Side-chain swaps in a minibinder against a Paenibacillus GCN5 family acetyltransferase

Target acetyltransferase sequence: MPQISDVQHLPARSWLLRRRQLLFLARSSGGMRITRNALRQLAVLTPEQLKLPGSSLLCAYLRTEQGLRIAGFCLALNYGEDACIVIVRPLYRGRRLGARLLSAQLKQLRRLTCSVAADNMASLKTCFRAGLVAHEMTTGPTGKPTLIFRGELSEDEQTAEEGGMLCQNLS

Starting minibinder, 77 residues: MTAAQRMYERLRRYFRARGLDTMAILVTVFEFESSKAAMRRFAASIYILLRLYRLIPPSTARRIYRFLLEVVRLHRD

Predicted starting complex, target first:
Amino acid sequence: MPQISDVQHLPARSWLLRRRQLLFLARSSGGMRITRNALRQLAVLTPEQLKLPGSSLLCAYLRTEQGLRIAGFCLALNYGEDACIVIVRPLYRGRRLGARLLSAQLKQLRRLTCSVAADNMASLKTCFRAGLVAHEMTTGPTGKPTLIFRGELSEDEQTAEEGGMLCQNLS
Amino acid sequence: MTAAQRMYERLRRYFRARGLDTMAILVTVFEFESSKAAMRRFAASIYILLRLYRLIPPSTARRIYRFLLEVVRLHRD
Repeated sequence: MPQISDVQHLPARSWLLRRRQLLFLARSSGGMRITRNALRQLAVLTPEQLKLPGSSLLCAYLRTEQGLRIAGFCLALNYGEDACIVIVRPLYRGRRLGARLLSAQLKQLRRLTCSVAADNMASLKTCFRAGLVAHEMTTGPTGKPTLIFRGELSEDEQTAEEGGMLCQNLS
Repeated sequence: MTAAQRMYERLRRYFRARGLDTMAILVTVFEFESSKAAMRRFAASIYILLRLYRLIPPSTARRIYRFLLEVVRLHRD
């Protein structure tokens, strides 16, 4: 069962080696679902960017006989507005690890935005299971509908479960 | 086929007939979701989008939302 931690709490020789590892993981595990823009953002990611408000890189990992193995990761920049990337190795898919990574991001950042193509059923499920709700619909770069998911955790947001959902206030 | 399954098919047909394929997809994902909390969020998202963008008559949107919430209420994790 993978554990989730901030990337900077994991042992690594250097940031560049860790970033290269994560980039390789994204390429080998993302398939056709990962965009060129997401790969570019990851390839140029700096520790300074991760210190900015609303930015966080969480890794899911296992301790093995050969050491620490990364099972997946989630990158959020600017509360997900600038990037919200979730990668899970195929071996660990179907275990809700993507939802666990997103949920951990939401908990840490207290709010999170994630964009999902409307025909990507796996990502839709992941967002809903992580505690996000779709609030907007827009047209993506390819002309396909894209849903904008958001979640927010605060004491002032208690009405969401009691029928204080935005839709009930729109009547 | 159950009564709920017949209703999902009606909803998908209703939405597709109006060019609202995204809503039909959301109904399908809702149908196969097993988590009560996630189902509630699906239902809320469907209603929010229908009302915010005025995709269908408000009374119809409310009826659809009530149906989805009743399914959530009866769901056993």

The site comprised a helical stretch of the target bearing Met121, Leu124, Lys125, Phe128 and Arg129, strand residues including Val133 to Met137 and Leu147, and nearby loops. In the starting design, binder helix 2 lay against target Met121, Lys125 and Leu147, while helix 3 ran from target Phe128 along the strand to Met137. All structures and outcomes described here were computed, and none was measured at the bench. Each candidate was made from, and compared with, the best design so far, called the baseline.

The swap Ile48→Phe, in binder helix 3, had a strongly negative predicted effect. Isoleucine had rested against target His135, whereas phenylalanine found no steady partner. The rigid ring probably fitted poorly beside the strand, although it was also hydrophobic.

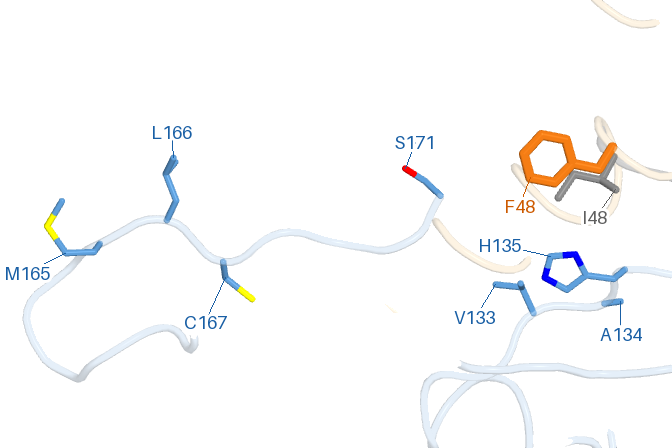
Ile48→Phe near target Val133, Ala134 and His135, with the old side chain gray, the new one orange and target residues blue. These views use one predicted model apiece and draw its polar contacts as dashes; only those that persist from model to model count as bonds in the text.

Glu33→Asp, in the binder loop after helix 2, was predicted to be harmless but brought no gain and was not kept. The shorter acid lost the salt bridge to target Arg129 and only grazed that residue. Binder Val29 meanwhile gained packing against target Leu124, which may have offset the loss.

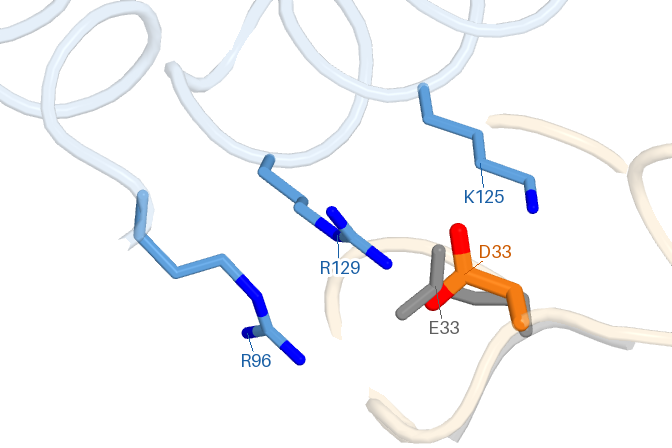
Glu33→Asp with target Arg96, Lys125 and Arg129.

With Ile48→Tyr, the candidate came out behind in the prediction. Tyrosine still lay against target His135 and also reached Met165, and binder Leu49 picked up target Met137. These added contacts did not explain the decline.

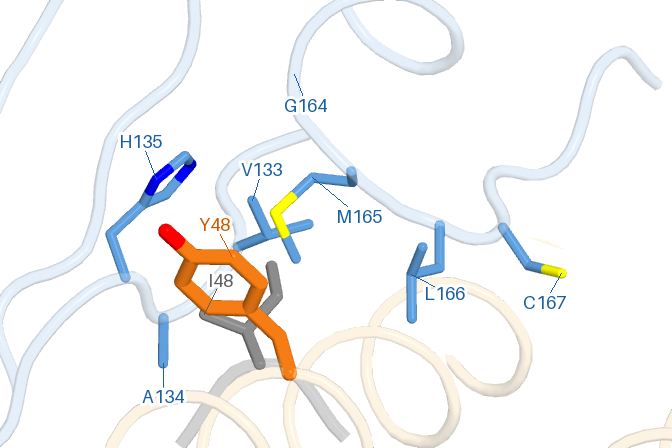
Ile48→Tyr with target Val133, Ala134, His135 and Met165.

Leu52→Lys, in binder helix 3, improved the modelled interface and became part of the baseline. Leucine had only brushed target His135, while lysine lightly touched both His135 and Glu136. A positive charge near the acidic Glu136 plausibly suited this edge of the site better than a hydrophobic group, although no salt bridge appeared.

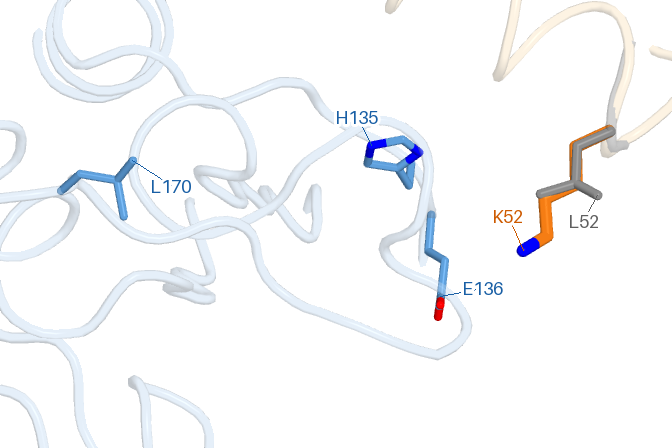
Leu52→Lys with target His135, Glu136 and Leu170.

Ile48→Val was expected to hurt considerably. Valine, one carbon smaller, did not hold the contact with target His135. The binder also shifted, and its Thr22 and Leu26 came away from target Leu147 and Phe128, respectively. This suggested that Ile48 helped to position the whole binder, including helix 2.

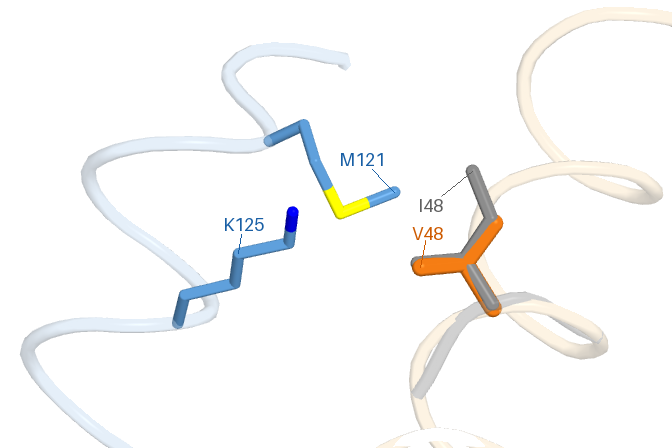
Ile48→Val, with the old binder superimposed on the new pose and target Met121 and Lys125 drawn.

A candidate combining Phe42→Tyr and Ser45→Asn in binder helix 3 fell far behind in the prediction. Both original residues had pressed against target Phe128, and the serine had hydrogen-bonded to the backbone of target Ala134. The variant could not be placed reliably on the target. Crowding by the larger polar groups was a possible cause, but neither swap could be singled out.

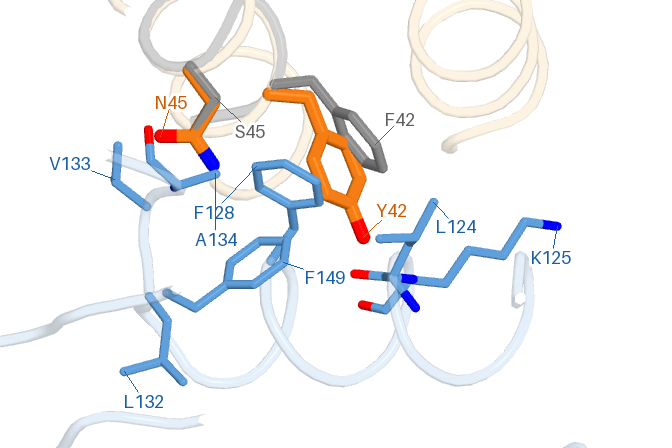
Phe42→Tyr and Ser45→Asn overlaid on the earlier pose, with target Leu124, Phe128 and Ala134.

The predicted effect of Phe42→Lys was negative. Lysine still met target Phe128, and binder Val29 gained contact with that ring, but binder Ile25 and Glu33 lost their packing against target Asp119 and Arg129, respectively. A charged tip was probably a poor match for this hydrophobic patch.

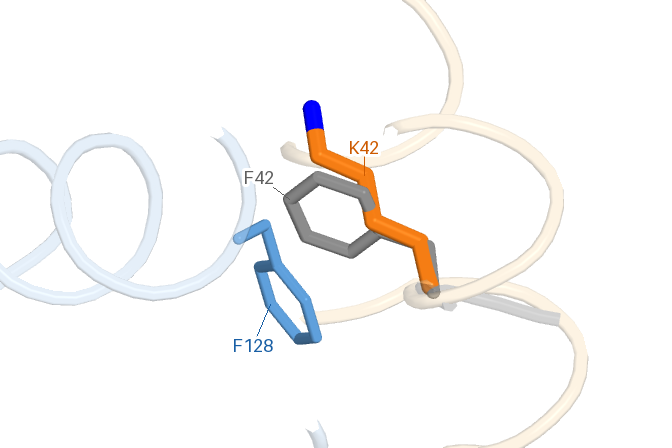
Phe42→Lys beside target Phe128, with the old binder superimposed on the new pose.

When Thr28→Val in binder helix 2 was paired with Ile48→Phe, the modelled interface deteriorated sharply. Position 28 stayed against target Met121 and position 48 against His135, whose backbone gained a hydrogen bond from binder Lys52. However, binder Thr22, Ile25 and Leu26 parted from target Met137, Asp119 and Phe128, respectively. Ile48→Phe was the likelier cause, given its earlier result alone, and the effect of Thr28→Val remained unknown.

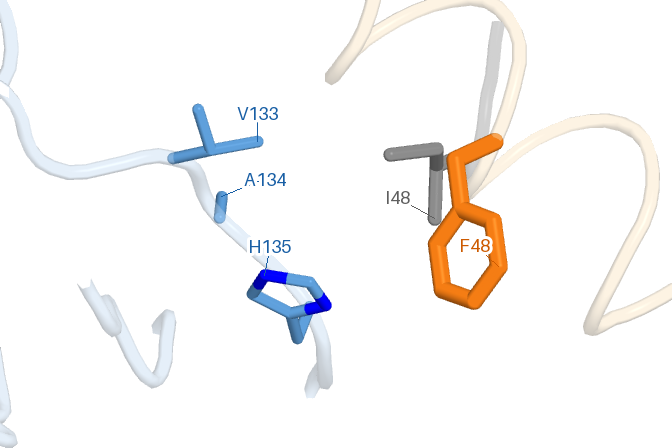
Ile48→Phe with target Val133, Ala134 and His135.

Ala38→Leu, in binder helix 3, was predicted to be very harmful. The alanine had nestled against target Phe128 and Arg129, and with leucine there the binder had no dependable placement. The helix apparently approached the target so closely that little more than a methyl group fitted.

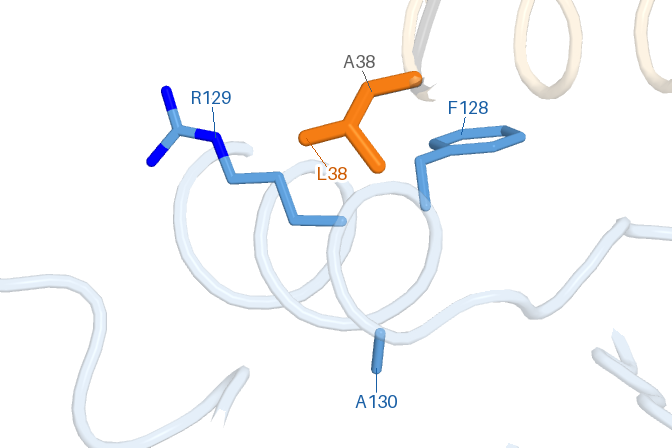
Ala38→Leu overlaid on the earlier pose, with target Phe128, Arg129 and Ala130.

Phe42→Pro had a large negative effect in the prediction. Phenylalanine had leaned on target Phe128, whereas the proline variant's position on the target was uncertain. Proline lacks the backbone amide hydrogen that helices rely on, so it probably distorted helix 3 as well as removing hydrophobic bulk.

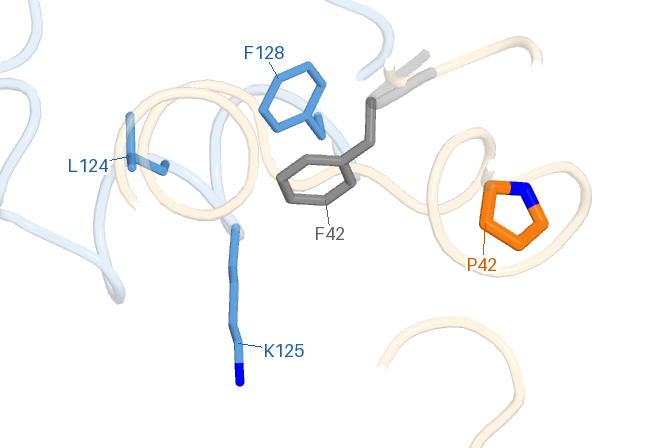
Phe42→Pro overlaid on the earlier pose, with target Leu124, Lys125 and Phe128.

Ser59→Arg, in binder helix 4, left the prediction essentially unchanged and was not carried forward. Neither side chain made lasting contact with the target, which probably explained why the added size and charge mattered so little.

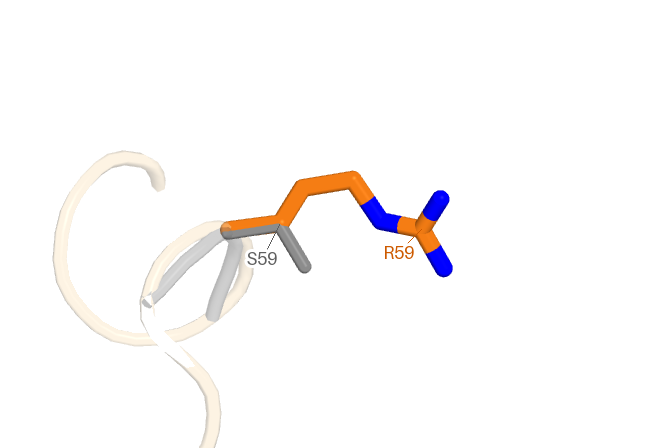
Ser59→Arg, with the old binder superimposed on the new pose and no target residue near enough to draw.

Ser45→Tyr was expected to hurt greatly. Serine had fitted against target Phe128 and Ala134 while hydrogen-bonding to the Ala134 backbone, and no trustworthy arrangement of the complex emerged with tyrosine. The space between the target's helix and strand was probably too narrow for an aromatic ring.

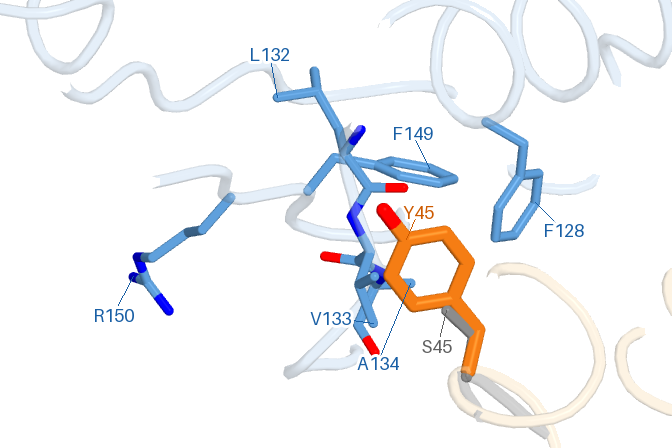
Ser45→Tyr overlaid on the earlier pose, with target Phe128, Val133, Ala134 and Phe149.

The modelled interface deteriorated with Ile48→Leu. Leucine gave up the packing against target His135 and only skimmed Val133 and Ala134. Because the two side chains are isomers, the result pointed to the position of the branch, and thus to shape, as important here.

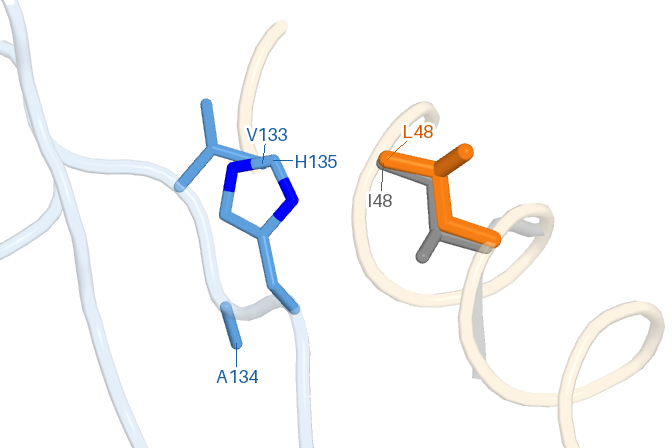
Ile48→Leu with target Val133, Ala134 and His135.

Lys52→Arg came out level with the baseline in the prediction, so lysine was retained. Arginine settled against target Glu136, where lysine had made only glancing contact with His135 and Glu136. The closer packing brought no clear benefit, consistent with the shared positive charge mattering more than the exact fit.

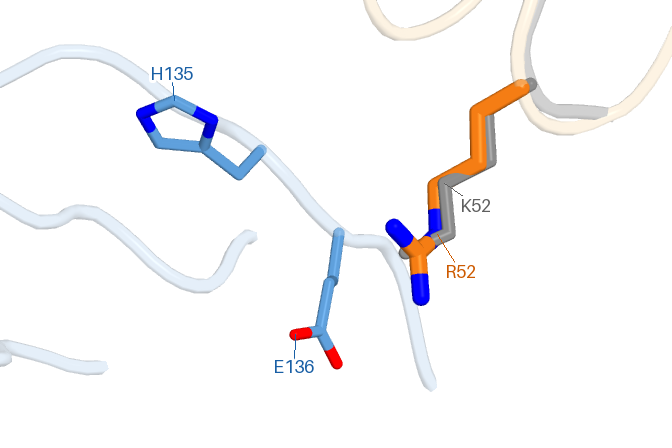
Lys52→Arg with target His135 and Glu136.

For Ala38→Arg, the predicted effect was strongly negative. In place of alanine's snug fit against target Phe128 and Arg129, the variant had no well-defined position on the target. As with leucine, excess bulk was the likely problem, perhaps compounded by a positive charge next to target Arg129.

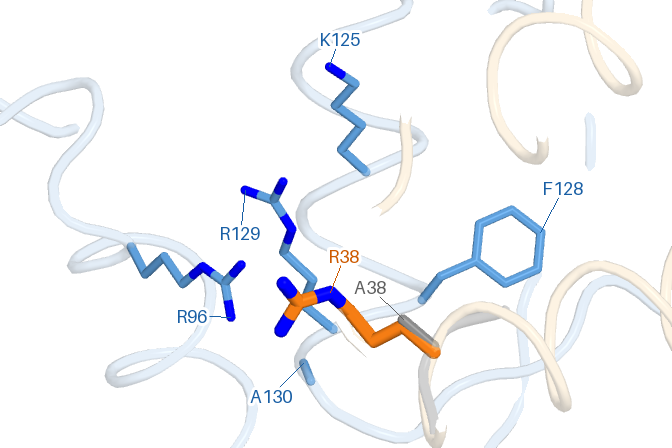
Ala38→Arg overlaid on the earlier pose, with target Arg96, Lys125, Phe128 and Arg129.

Together, Leu26→Tyr in binder helix 2 and Phe42→Leu in helix 3 were predicted to be very harmful. Position 26 kept its contact with target Leu147 but exchanged Phe128 for Leu124, while position 42 remained on Phe128. Binder Thr22 also lost target Met137. The larger tyrosine may have disturbed the seating of helix 2, but neither swap was tested alone.

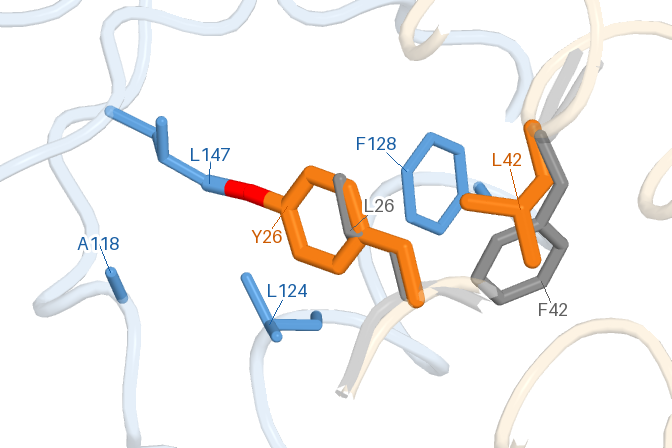
Leu26→Tyr and Phe42→Leu, with the old binder superimposed on the new pose and target Ala118, Leu124, Phe128 and Leu147 drawn.

A candidate combining Phe32→Glu in binder helix 2 with Phe42→Ile in helix 3 came out far ahead in the prediction, and both swaps entered the baseline. Phe32 had lacked a steady partner, whereas glutamate lay against target Lys125 and formed a salt bridge with it. Isoleucine preserved the hydrophobic contact of position 42 with target Phe128. Elsewhere, binder Val29 traded target Lys125 for Phe128, and binder Ile25 left target Asp119. The new charge pair and repacking around Phe128 could both have contributed, and their shares could not be separated.

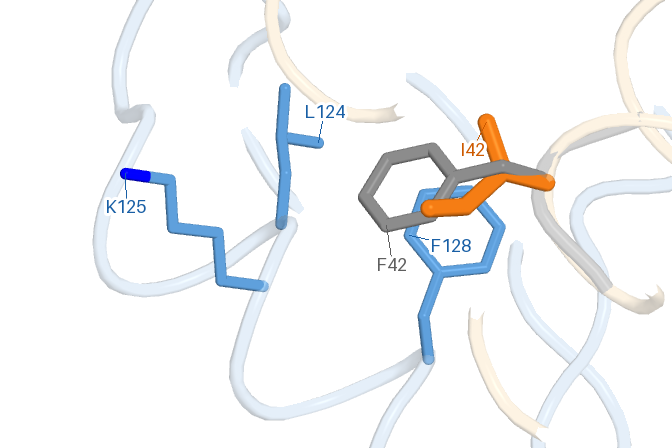
Phe42→Ile with target Leu124, Lys125 and Phe128.

This candidate was the best design overall. It carried Phe32→Glu, Phe42→Ile and Leu52→Lys, and its interface was modelled with confidence and was much improved over that of the starting design.

Final minibinder sequence: MTAAQRMYERLRRYFRARGLDTMAILVTVFEEESSKAAMRRIAASIYILLRKYRLIPPSTARRIYRFLLEVVRLHRD

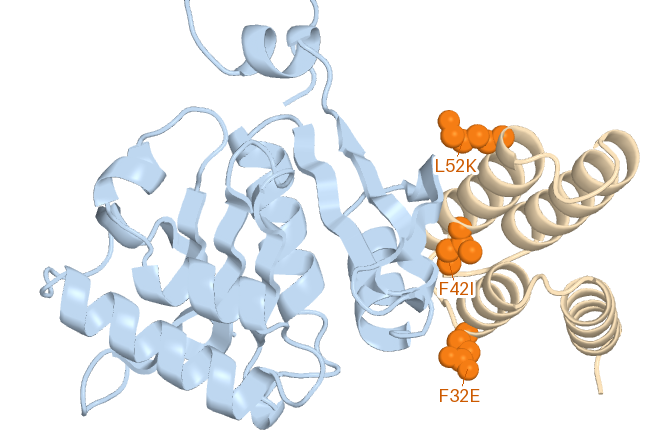
The whole final complex, with the target pale blue, the binder pale orange and the side chains that differ from the start as orange spheres.

The predictions favored a binder that surrounded target Phe128 with closely fitting side chains: Leu26 and Val29 from helix 2, and Ala38, Arg41, Ile42 and Ser45 from helix 3. Small residues were preferred at positions 38 and 45, and a hydrophobic one at 42. Along the target strand, binder position 48 did best with isoleucine against His135, and smaller, aromatic and differently branched replacements all fared worse. Binder Arg41, Ser45 and Tyr53 hydrogen-bonded to the backbone of target Phe128, Ala134 and Met137, respectively, although Arg41 and Tyr53 were never varied.

Around this core, the predictions favored complementary charge. In the best design, binder Glu32 paired with target Lys125 and binder Glu33 with target Arg96 and Arg129, though aspartate had been tolerated at 33. Either lysine or arginine suited binder position 52, near target Glu136. The changes to avoid, on this computed evidence, were added bulk at 38 or 45, lysine or proline at 42, the combination of tyrosine at 26 with leucine at 42, and each of the tested replacements for Ile48.